# H: and L: chain variants of an antibody Fv against RlpA

The target was the probable endolytic peptidoglycan transglycosylase RlpA.

Target sequence: MRRIFLISALIFLASCAPGGHQWVEYGIASWYGPGFHGRRTASGEVFDMYKLTAAHNHLPFGTIVEVTNLENGKKVTVRINDRGPHKRGRIIDLSYRAAQKIGLIGPGLARVRVRVLKWGKRP

Starting antibody Fv, heavy chain (H:) and light chain (L:): VH: QVQLKESGPGLVAPSQSLSITCTVSGFSLTSDHVHWVRQPPGKGLEWLGVIMRDGNKFYNSALMSRVSISKDNSKSQVFLKMKSLQTDDTAMYYCARTGLDTGLGPYGIDYWGQGTSVTVSS VL: QAVVTQESALTTSPGETVTLTCRSSTGADLTDYSVNWVQEKPDHLFTGLIGGTSSRIPGVPARFSGSLIGDKAALTITGAQTEDEAIYFCALIHKTDVVFGGGTKLTVL

Structure prediction before any mutation:
Amino acid sequence: MRRIFLISALIFLASCAPGGHQWVEYGIASWYGPGFHGRRTASGEVFDMYKLTAAHNHLPFGTIVEVTNLENGKKVTVRINDRGPHKRGRIIDLSYRAAQKIGLIGPGLARVRVRVLKWGKRP
Amino acid sequence: QVQLKESGPGLVAPSQSLSITCTVSGFSLTSDHVHWVRQPPGKGLEWLGVIMRDGNKFYNSALMSRVSISKDNSKSQVFLKMKSLQTDDTAMYYCARTGLDTGLGPYGIDYWGQGTSVTVSS
Amino acid sequence: QAVVTQESALTTSPGETVTLTCRSSTGADLTDYSVNWVQEKPDHLFTGLIGGTSSRIPGVPARFSGSLIGDKAALTITGAQTEDEAIYFCALIHKTDVVFGGGTKLTVL
Repeated sequence: MRRIFLISALIFLASCAPGGHQWVEYGIASWYGPGFHGRRTASGEVFDMYKLTAAHNHLPFGTIVEVTNLENGKKVTVRINDRGPHKRGRIIDLSYRAAQKIGLIGPGLARVRVRVLKWGKRP
Repeated sequence: QVQLKESGPGLVAPSQSLSITCTVSGFSLTSDHVHWVRQPPGKGLEWLGVIMRDGNKFYNSALMSRVSISKDNSKSQVFLKMKSLQTDDTAMYYCARTGLDTGLGPYGIDYWGQGTSVTVSS
Repeated sequence: QAVVTQESALTTSPGETVTLTCRSSTGADLTDYSVNWVQEKPDHLFTGLIGGTSSRIPGVPARFSGSLIGDKAALTITGAQTEDEAIYFCALIHKTDVVFGGGTKLTVL
């Protein structure tokens, strides 16, 4: 049985950053929007592709993260309200609007850094 | 009630340009996306592109060099332009919406116009 | 570009359950897609049935349902009626790209 361990659970502590302990994850981002607008997300919220939201496999709903596109340096702050992508190497799927903010629409995929700014309370 | 209606030239000579207007009612072009789709005689559907409620446009990559979509929100009109037409561009041309207004669940490509016939012939 | 494949024709009878399928030629994982189903009746009358893979568009009869089965999307008509005789198209939507299948002619005898 082959297990591919995604090192998404390993905490890469941002060394010496003011504000204390940061949960940081590196991986591939994608985005979703037009075909999913109006569907209920895993949090029970109706997905609105024009809001700054994202899907993540594990982060609590309501968590606020900064997503940095490592290929162009652009950043966006999003709220986790959905689950997925559940795909090897992909750690987060951004809303259409969030993807616009970091130049992800055209490329479709990018290497990103996901940094927790505020933990959500919802499982 | 939601309606979409296409109006086009009917007959176009080869190498010329096509312009079709989709007039909509019962919804706002600032609330929903509008797609253009064509159906050649005896064939299936081919997506041409979409203009989003925010005005952003995305096209079928095979046709994007020849297709342009625009809209006038105040006139409730969406426009398709295609250049360099050839006989294999003969088709029924439709506009169709993706409803995005929130409420009772997710929307798909729900309402379609009746289509307008375009024949490309010398 | 991937070709979207559907059965060309299916025949059923009133009251029967029939399932139409839709897949990508590449075998793509359809969980990353949104699947739409559209019905064409005579004289180019198109209406949407299913959006978001499994969500009935408002006003669509409850006998229509959408799902994923393996590498395929499925439209199931539970208790087909004579007025369901039509051509059914799926559309696979990935990000902003839309690809229609070839359509399935459903005959109800």

Every structure and every effect described here was computed from modelled interfaces; none was measured in an experiment. Residues are numbered sequentially along each chain.

## L:T31R and L:S34K

This variant carried two mutations in CDR-L1, T31R and S34K. By the model, it was much less likely to bind than the parent sequence, which here was the starting design. The parent stayed in place.

In the parent, L:Thr31 only grazed target Phe36. L:Ser34 did more: its side chain hydrogen-bonded to the backbone of target Gly35, and it rested against Gly35 and Phe36. With both mutations the model settled on no reliable pose, so no replacement contacts could be read. A likely reason is charge. Both mutations added a positive side chain to a loop whose L:Asp29 and L:Asp32 already faced the target's positive Lys87 and Arg90. The two were not tested apart.

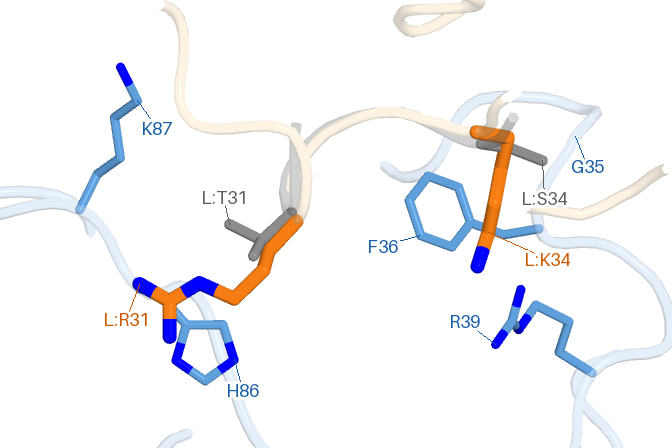
Close-up of L:T31R and L:S34K, with the old side chains in gray, the new ones in orange and target residues including Gly35, Phe36 and Lys87 in blue. Here and below, any dashes link polar atoms that lie close in one sampled model; some don't hold up in repeat predictions, and the text doesn't count them.

## H:D54S and L:S34Y

The next variant paired D54S in CDR-H2 with S34Y in CDR-L1. Its predicted affinity decreased sharply, and neither mutation was kept.

H:Asp54 had been in contact with target Tyr50, while L:Ser34 held its place against Gly35 and Phe36, including the side-chain hydrogen bond to the Gly35 backbone. The variant again gave no dependable pose. Tyrosine is far bulkier than serine, so crowding at position 34 may have contributed, but the loss of the acid at H:54 could equally have mattered.

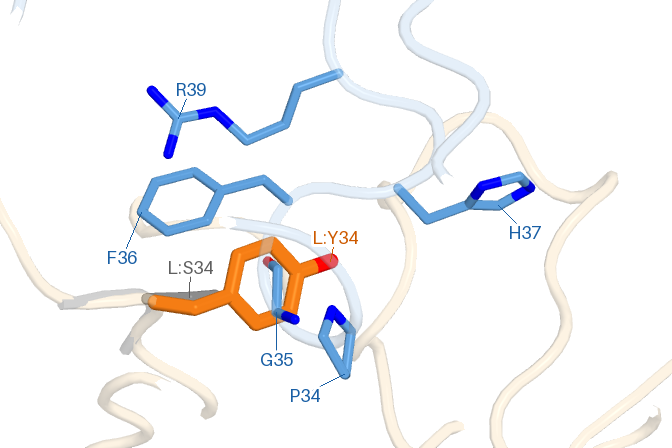
Close-up of L:S34Y laid onto the earlier design's pose, with target residues including Gly35, Phe36 and Arg39.

## H:R53L and L:S34N

Here R53L in CDR-H2 was combined with S34N in CDR-L1. The variant ranked plainly lower than the parent sequence, though it did not fall as far as the two before it. The parent was retained.

This time the model gave a readable interface. H:Leu53 still lay against target Tyr50, as H:Arg53 had. L:Asn34 kept the side-chain hydrogen bond to the Gly35 backbone but lost contact with Phe36. Elsewhere, H:Tyr107 gained a contact with Arg39, and H:His33 lost its contact with Tyr50. Asparagine is larger and more polar than serine, which may suit the surface beside Phe36 less well. The H:53 mutation cannot be ruled out as a cause.

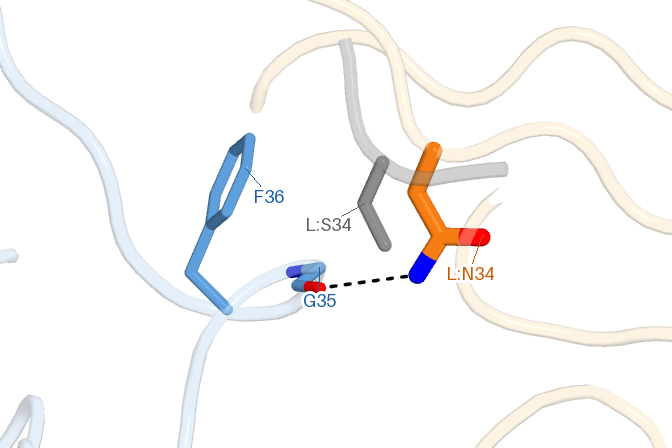
Close-up of L:S34N beside target Gly35 and Phe36.

## H:M52F, H:R53P and H:L100I

Three heavy-chain mutations came together: M52F and R53P in CDR-H2, and L100I in CDR-H3. The variant was expected to be a stronger binder than the parent sequence, by a clear margin. All three mutations were carried forward.

H:Met52 had touched target Pro34 and Tyr96; H:Phe52 kept both and added Met49. H:Pro53 still met Tyr50, so that contact survived the loss of arginine. H:Ile100 stayed against His37 but gave up the hydrogen bond that the backbone of H:Leu100 had made to it. H:His33 exchanged its packing against Tyr50 for a hydrogen bond. The broad, nonpolar ring of phenylalanine probably suited the Pro34, Met49 and Tyr96 surface, although the gain belongs to the trio and cannot be assigned to one member.

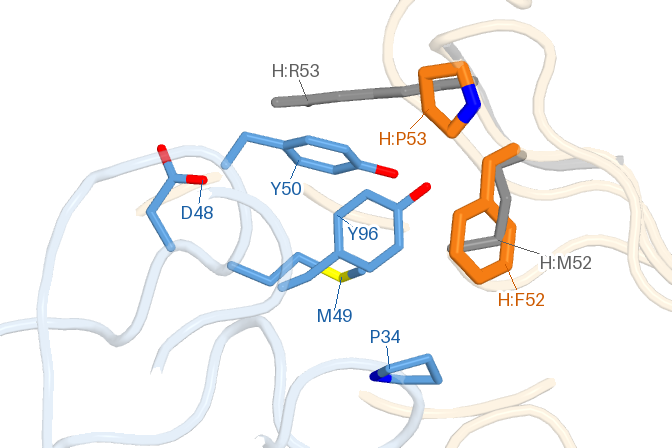
Close-up of H:M52F and H:R53P, with target residues including Pro34, Met49, Tyr50 and Tyr96.

## H:D54G and H:Y107F

This variant combined D54G in CDR-H2 with Y107F in CDR-H3. By the model, it was much less likely to bind, so the parent sequence went on unchanged.

In the new parent, H:Asp54 was well occupied: it hydrogen-bonded to target Tyr96 and Gln100 and formed a salt bridge with Arg97. H:Tyr107 lay against Gly38. No trustworthy pose emerged for the variant. Glycine has no side chain with which to replace the charge of aspartate, and that is a plausible cause. Y107F removed only a hydroxyl group, but its share of the loss was not isolated.

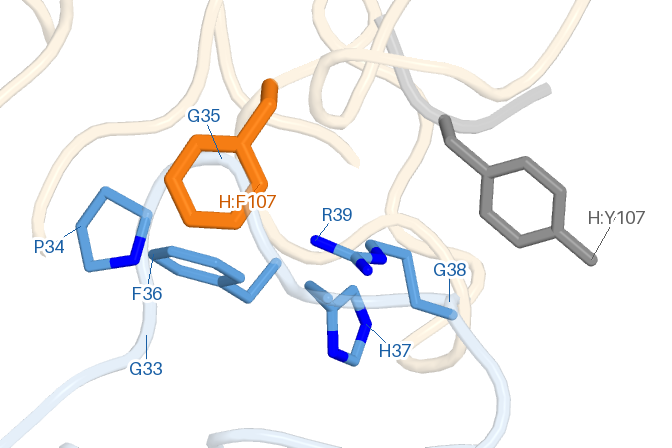
Close-up of H:Y107F laid onto the earlier design's pose, with target residues including His37, Gly38 and Arg39.

## H:Y107T and L:S34T

Y107T in CDR-H3 was tried alongside S34T in CDR-L1. Predicted affinity increased clearly, and both mutations entered the parent sequence.

H:Tyr107 had rested on target Gly38. H:Thr107 instead made a backbone-to-backbone hydrogen bond with His37, and the backbone of H:Ile100 now bonded to His37 as well. L:Thr34 remained against Gly35 and Phe36, but the side-chain hydrogen bond to the Gly35 backbone was absent from this model. L:Asp32 also lost its packing against Lys87. Threonine is only slightly larger than serine, which may explain why position 34 tolerated it. The new bonds to His37 are the clearest change on the heavy chain.

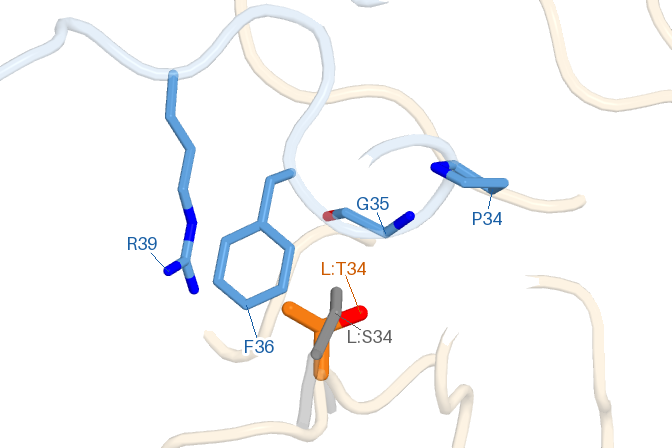
Close-up of L:S34T, with target residues including Gly35, Phe36 and Arg39.

## L:G52F and L:T53I

Both mutations in this variant, G52F and T53I, fell in CDR-L2. It ranked far lower than the parent sequence and was set aside.

The backbone of L:Gly52 had hydrogen-bonded to target Arg39. L:Phe52 lost that bond but lay against Gly35, Phe36 and Arg39, so local contact actually grew. Position 53 had no lasting target contact before or after. Farther away, the H:Ile100 backbone bond to His37 and the L:Thr31 hydrogen bond to Lys87 both disappeared. These losses point the same way as the result, but the contacts do not fully account for so large a drop.

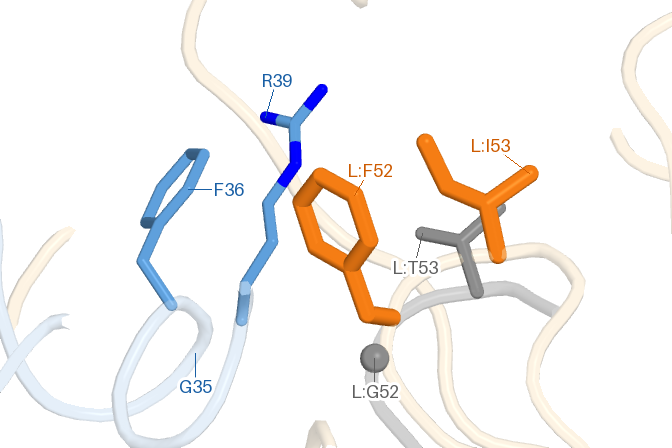
Close-up of L:G52F and L:T53I near target Gly35, Phe36 and Arg39.

## H:D54M, H:F58M and L:K95R

Three mutations were made here: D54M and F58M in CDR-H2, and K95R in CDR-L3. The variant was expected to be a much weaker binder, and the parent sequence stood.

H:Asp54 had its hydrogen bonds to target Tyr96 and Gln100 and its salt bridge with Arg97. H:Phe58 sat against Tyr96 and Ile105. L:Lys95 hydrogen-bonded to Ser30 and to the backbone of Trp31, and also lay against Trp31 and Gly108. The model offered no reliable pose for the replacements. Methionine is uncharged and could not have kept the salt bridge to Arg97, which probably hurt. Since K95R preserved the positive charge, its effect is especially hard to judge in this company.

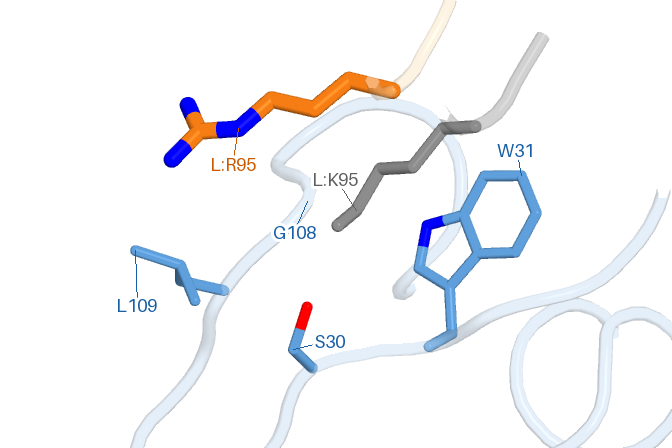
Close-up of L:K95R laid onto the earlier design's pose, with target residues including Ser30, Trp31 and Gly108.

## H:F52E, H:F58Y and L:G52K

F52E and F58Y in CDR-H2 were joined by G52K in CDR-L2. Predicted affinity decreased greatly, and none of the three was adopted.

In the parent, H:Phe52 covered target Pro34, Met49 and Tyr96, H:Phe58 covered Tyr96 and Ile105, and the backbone of L:Gly52 bonded to Arg39. Once more the variant had no pose firm enough to interpret. Glutamate placed a charge where an aromatic ring had met largely nonpolar neighbours, a likely penalty. The other two mutations remain untested on their own.

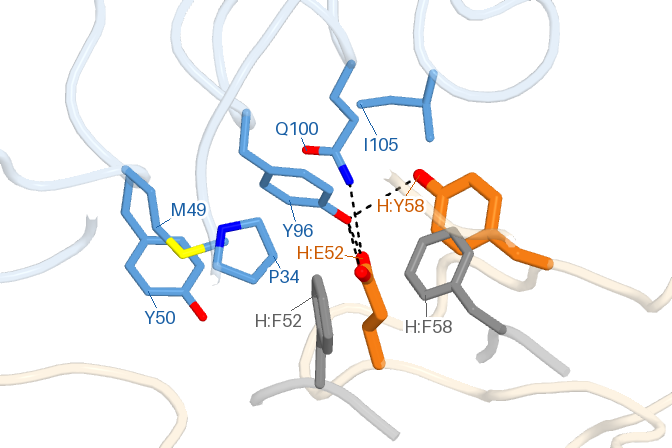
Close-up of H:F52E and H:F58Y, with target residues including Pro34, Met49, Tyr96 and Ile105.

## H:F52M, H:P106D and L:D29W

This variant spread its mutations over three loops: F52M in CDR-H2, P106D in CDR-H3 and D29W in CDR-L1. By the model, it was much less likely to bind than the parent sequence, which remained the reference.

The whole pose shifted. H:Met52 kept target Met49 and Tyr96 but lost Pro34. H:Asp106 still touched Arg39 and gained a backbone-to-backbone hydrogen bond with Gly38. L:Trp29 found no stable partner, whereas L:Asp29 had formed a salt bridge with Lys87. The H:Ile100 backbone bond to His37 and the L:Thr96 contact with Trp31 were also lost. Replacing an acid opposite Lys87 with a neutral side chain probably cost something, but the shift blurs each mutation's part.

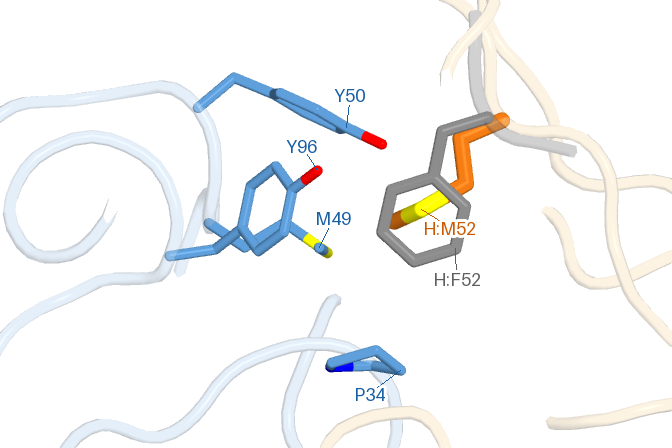
Close-up of H:F52M, with target residues Pro34, Met49, Tyr50 and Tyr96.

## H:T107Y and L:T34A

T107Y, which restored the starting residue in CDR-H3, was paired with T34A in CDR-L1. The variant ranked far lower, and threonine was kept at both positions.

H:Tyr107 made only slight contact with target Gly35, His37 and Gly38, in place of the backbone-to-backbone bond that H:Thr107 had formed with His37. The H:Ile100 backbone bond to His37 went too, and the pose moved. L:Ala34 still rested against Gly35 and Phe36. The lost bonds to His37 may explain part of the drop, but the two mutations were not separated.

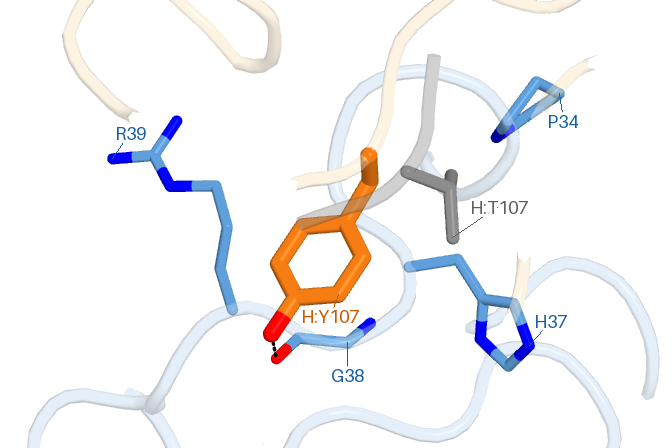
Close-up of H:T107Y, with target residues including His37, Gly38 and Arg39.

## H:F58I, L:D29E and L:D32E

F58I in CDR-H2 accompanied two acid-for-acid mutations in CDR-L1, D29E and D32E. The variant was expected to be a much weaker binder, so the parent sequence did not change.

H:Ile58 held no steady contact, where H:Phe58 had met target Tyr96 and Ile105. L:Glu29 merely brushed His86 and Lys87, losing the salt bridge of L:Asp29. L:Glu32 kept its salt bridge with Arg90 but only packed against Lys87. L:Ile93 gained a contact with Gly35, while L:Lys95 came close to the like-charged Arg90. The H:Ile100 bond to His37 and the L:Thr31 bond to Lys87 were lost. Glutamate has aspartate's charge on a longer side chain, so length may matter here as well as charge.

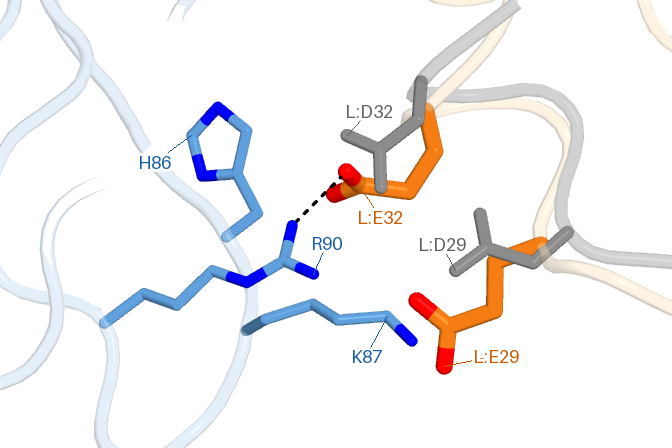
Close-up of L:D29E and L:D32E near target His86, Lys87 and Arg90.

## H:N56S and H:G105L

N56S in CDR-H2 was tested with G105L in CDR-H3. Predicted affinity was essentially unchanged, and the mutations were not carried forward.

H:Asn56 had hydrogen-bonded to target Tyr96; the shorter H:Ser56 made only light contact with Tyr96 and Gln100. Position 105 stayed at the edge of the interface, with glycine grazing His37 and Gly38 and leucine grazing Gly38 alone. H:Phe52 lost Pro34, and H:Asp54 lost its hydrogen bond to Tyr96. The contacts do not show what offset these losses.

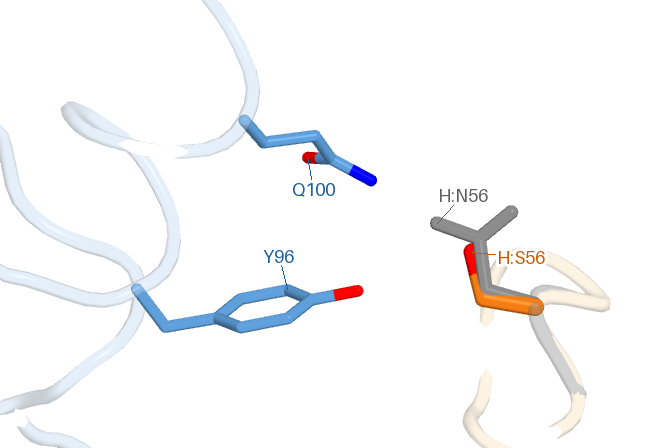
Close-up of H:N56S beside target Tyr96 and Gln100.

## H:L29S and L:T31E

L29S in CDR-H1 was combined with T31E in CDR-L1. The variant ranked clearly higher than the parent sequence, and both mutations were adopted.

H:29 had no steady target contact with either residue. L:Thr31 had hydrogen-bonded to target Lys87; L:Glu31 instead bonded through its side chain to the backbone of His86 and to His86 itself, and lay against that residue. H:Thr102 gained contacts with His37, Gly38 and Val46, while H:Ile100 lost its packing against His37. An acid probably suited this basic part of the target, though L29S was not tested alone.

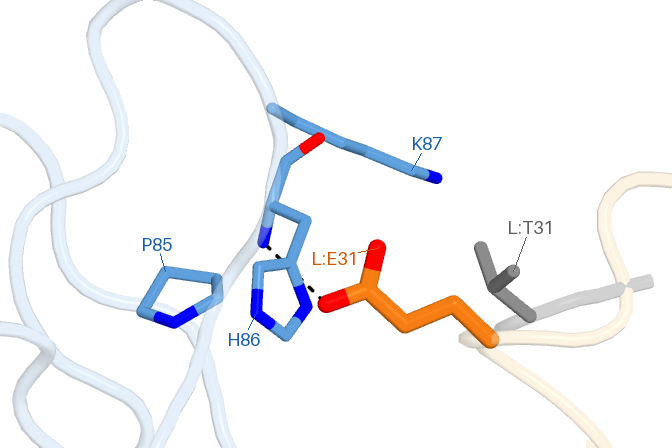
Close-up of L:T31E, with target residues Pro85, His86 and Lys87.

## The overall best sequence

The last variant was the best of the series and ranked far higher than the starting design. It combined H: mutations L29S, M52F, R53P, L100I and Y107T with L: mutations T31E and S34T.

Final sequence: VH: QVQLKESGPGLVAPSQSLSITCTVSGFSSTSDHVHWVRQPPGKGLEWLGVIFPDGNKFYNSALMSRVSISKDNSKSQVFLKMKSLQTDDTAMYYCARTGIDTGLGPTGIDYWGQGTSVTVSS VL: QAVVTQESALTTSPGETVTLTCRSSTGADLEDYTVNWVQEKPDHLFTGLIGGTSSRIPGVPARFSGSLIGDKAALTITGAQTEDEAIYFCALIHKTDVVFGGGTKLTVL

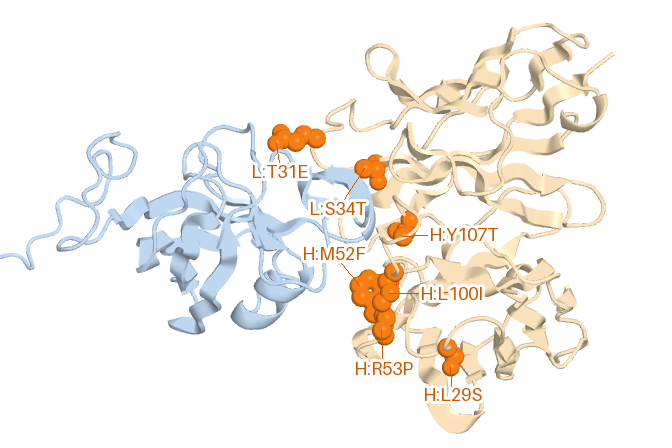
The whole final complex, with the target in pale blue, the binder in pale orange and the side chains that differ from the start as orange spheres.

## What this target wants from a binder

The predictions favor an aromatic, nonpolar side chain at H:52, against target Pro34, Met49 and Tyr96. Phenylalanine arrived there in an improved variant, and the variants that replaced it with glutamate or methionine fell sharply, always alongside other mutations. Phenylalanine at H:58, facing Tyr96 and Ile105, is supported in the same qualified way.

Aspartate is favored at H:54, near Tyr96, Arg97 and Gln100: serine, glycine and methionine all appeared in much weaker predicted binders, though never alone. On the light chain, acids at 29, 31 and 32 suit the basic patch of His86, Lys87 and Arg90. Aspartate is the safer choice at 29 and 32, and glutamate at 31. Added positive charge is best avoided here.

A small side chain is favored at L:34, beside Gly35 and Phe36. Threonine did best, while lysine, tyrosine and asparagine all accompanied losses; alanine did too, so small size alone may not be enough. At H:107, threonine and its backbone bond to His37 look preferable to tyrosine. L:Lys95, reaching Ser30 and Trp31, and L:Gly52, near Arg39, are best left alone until their mutations are tested singly.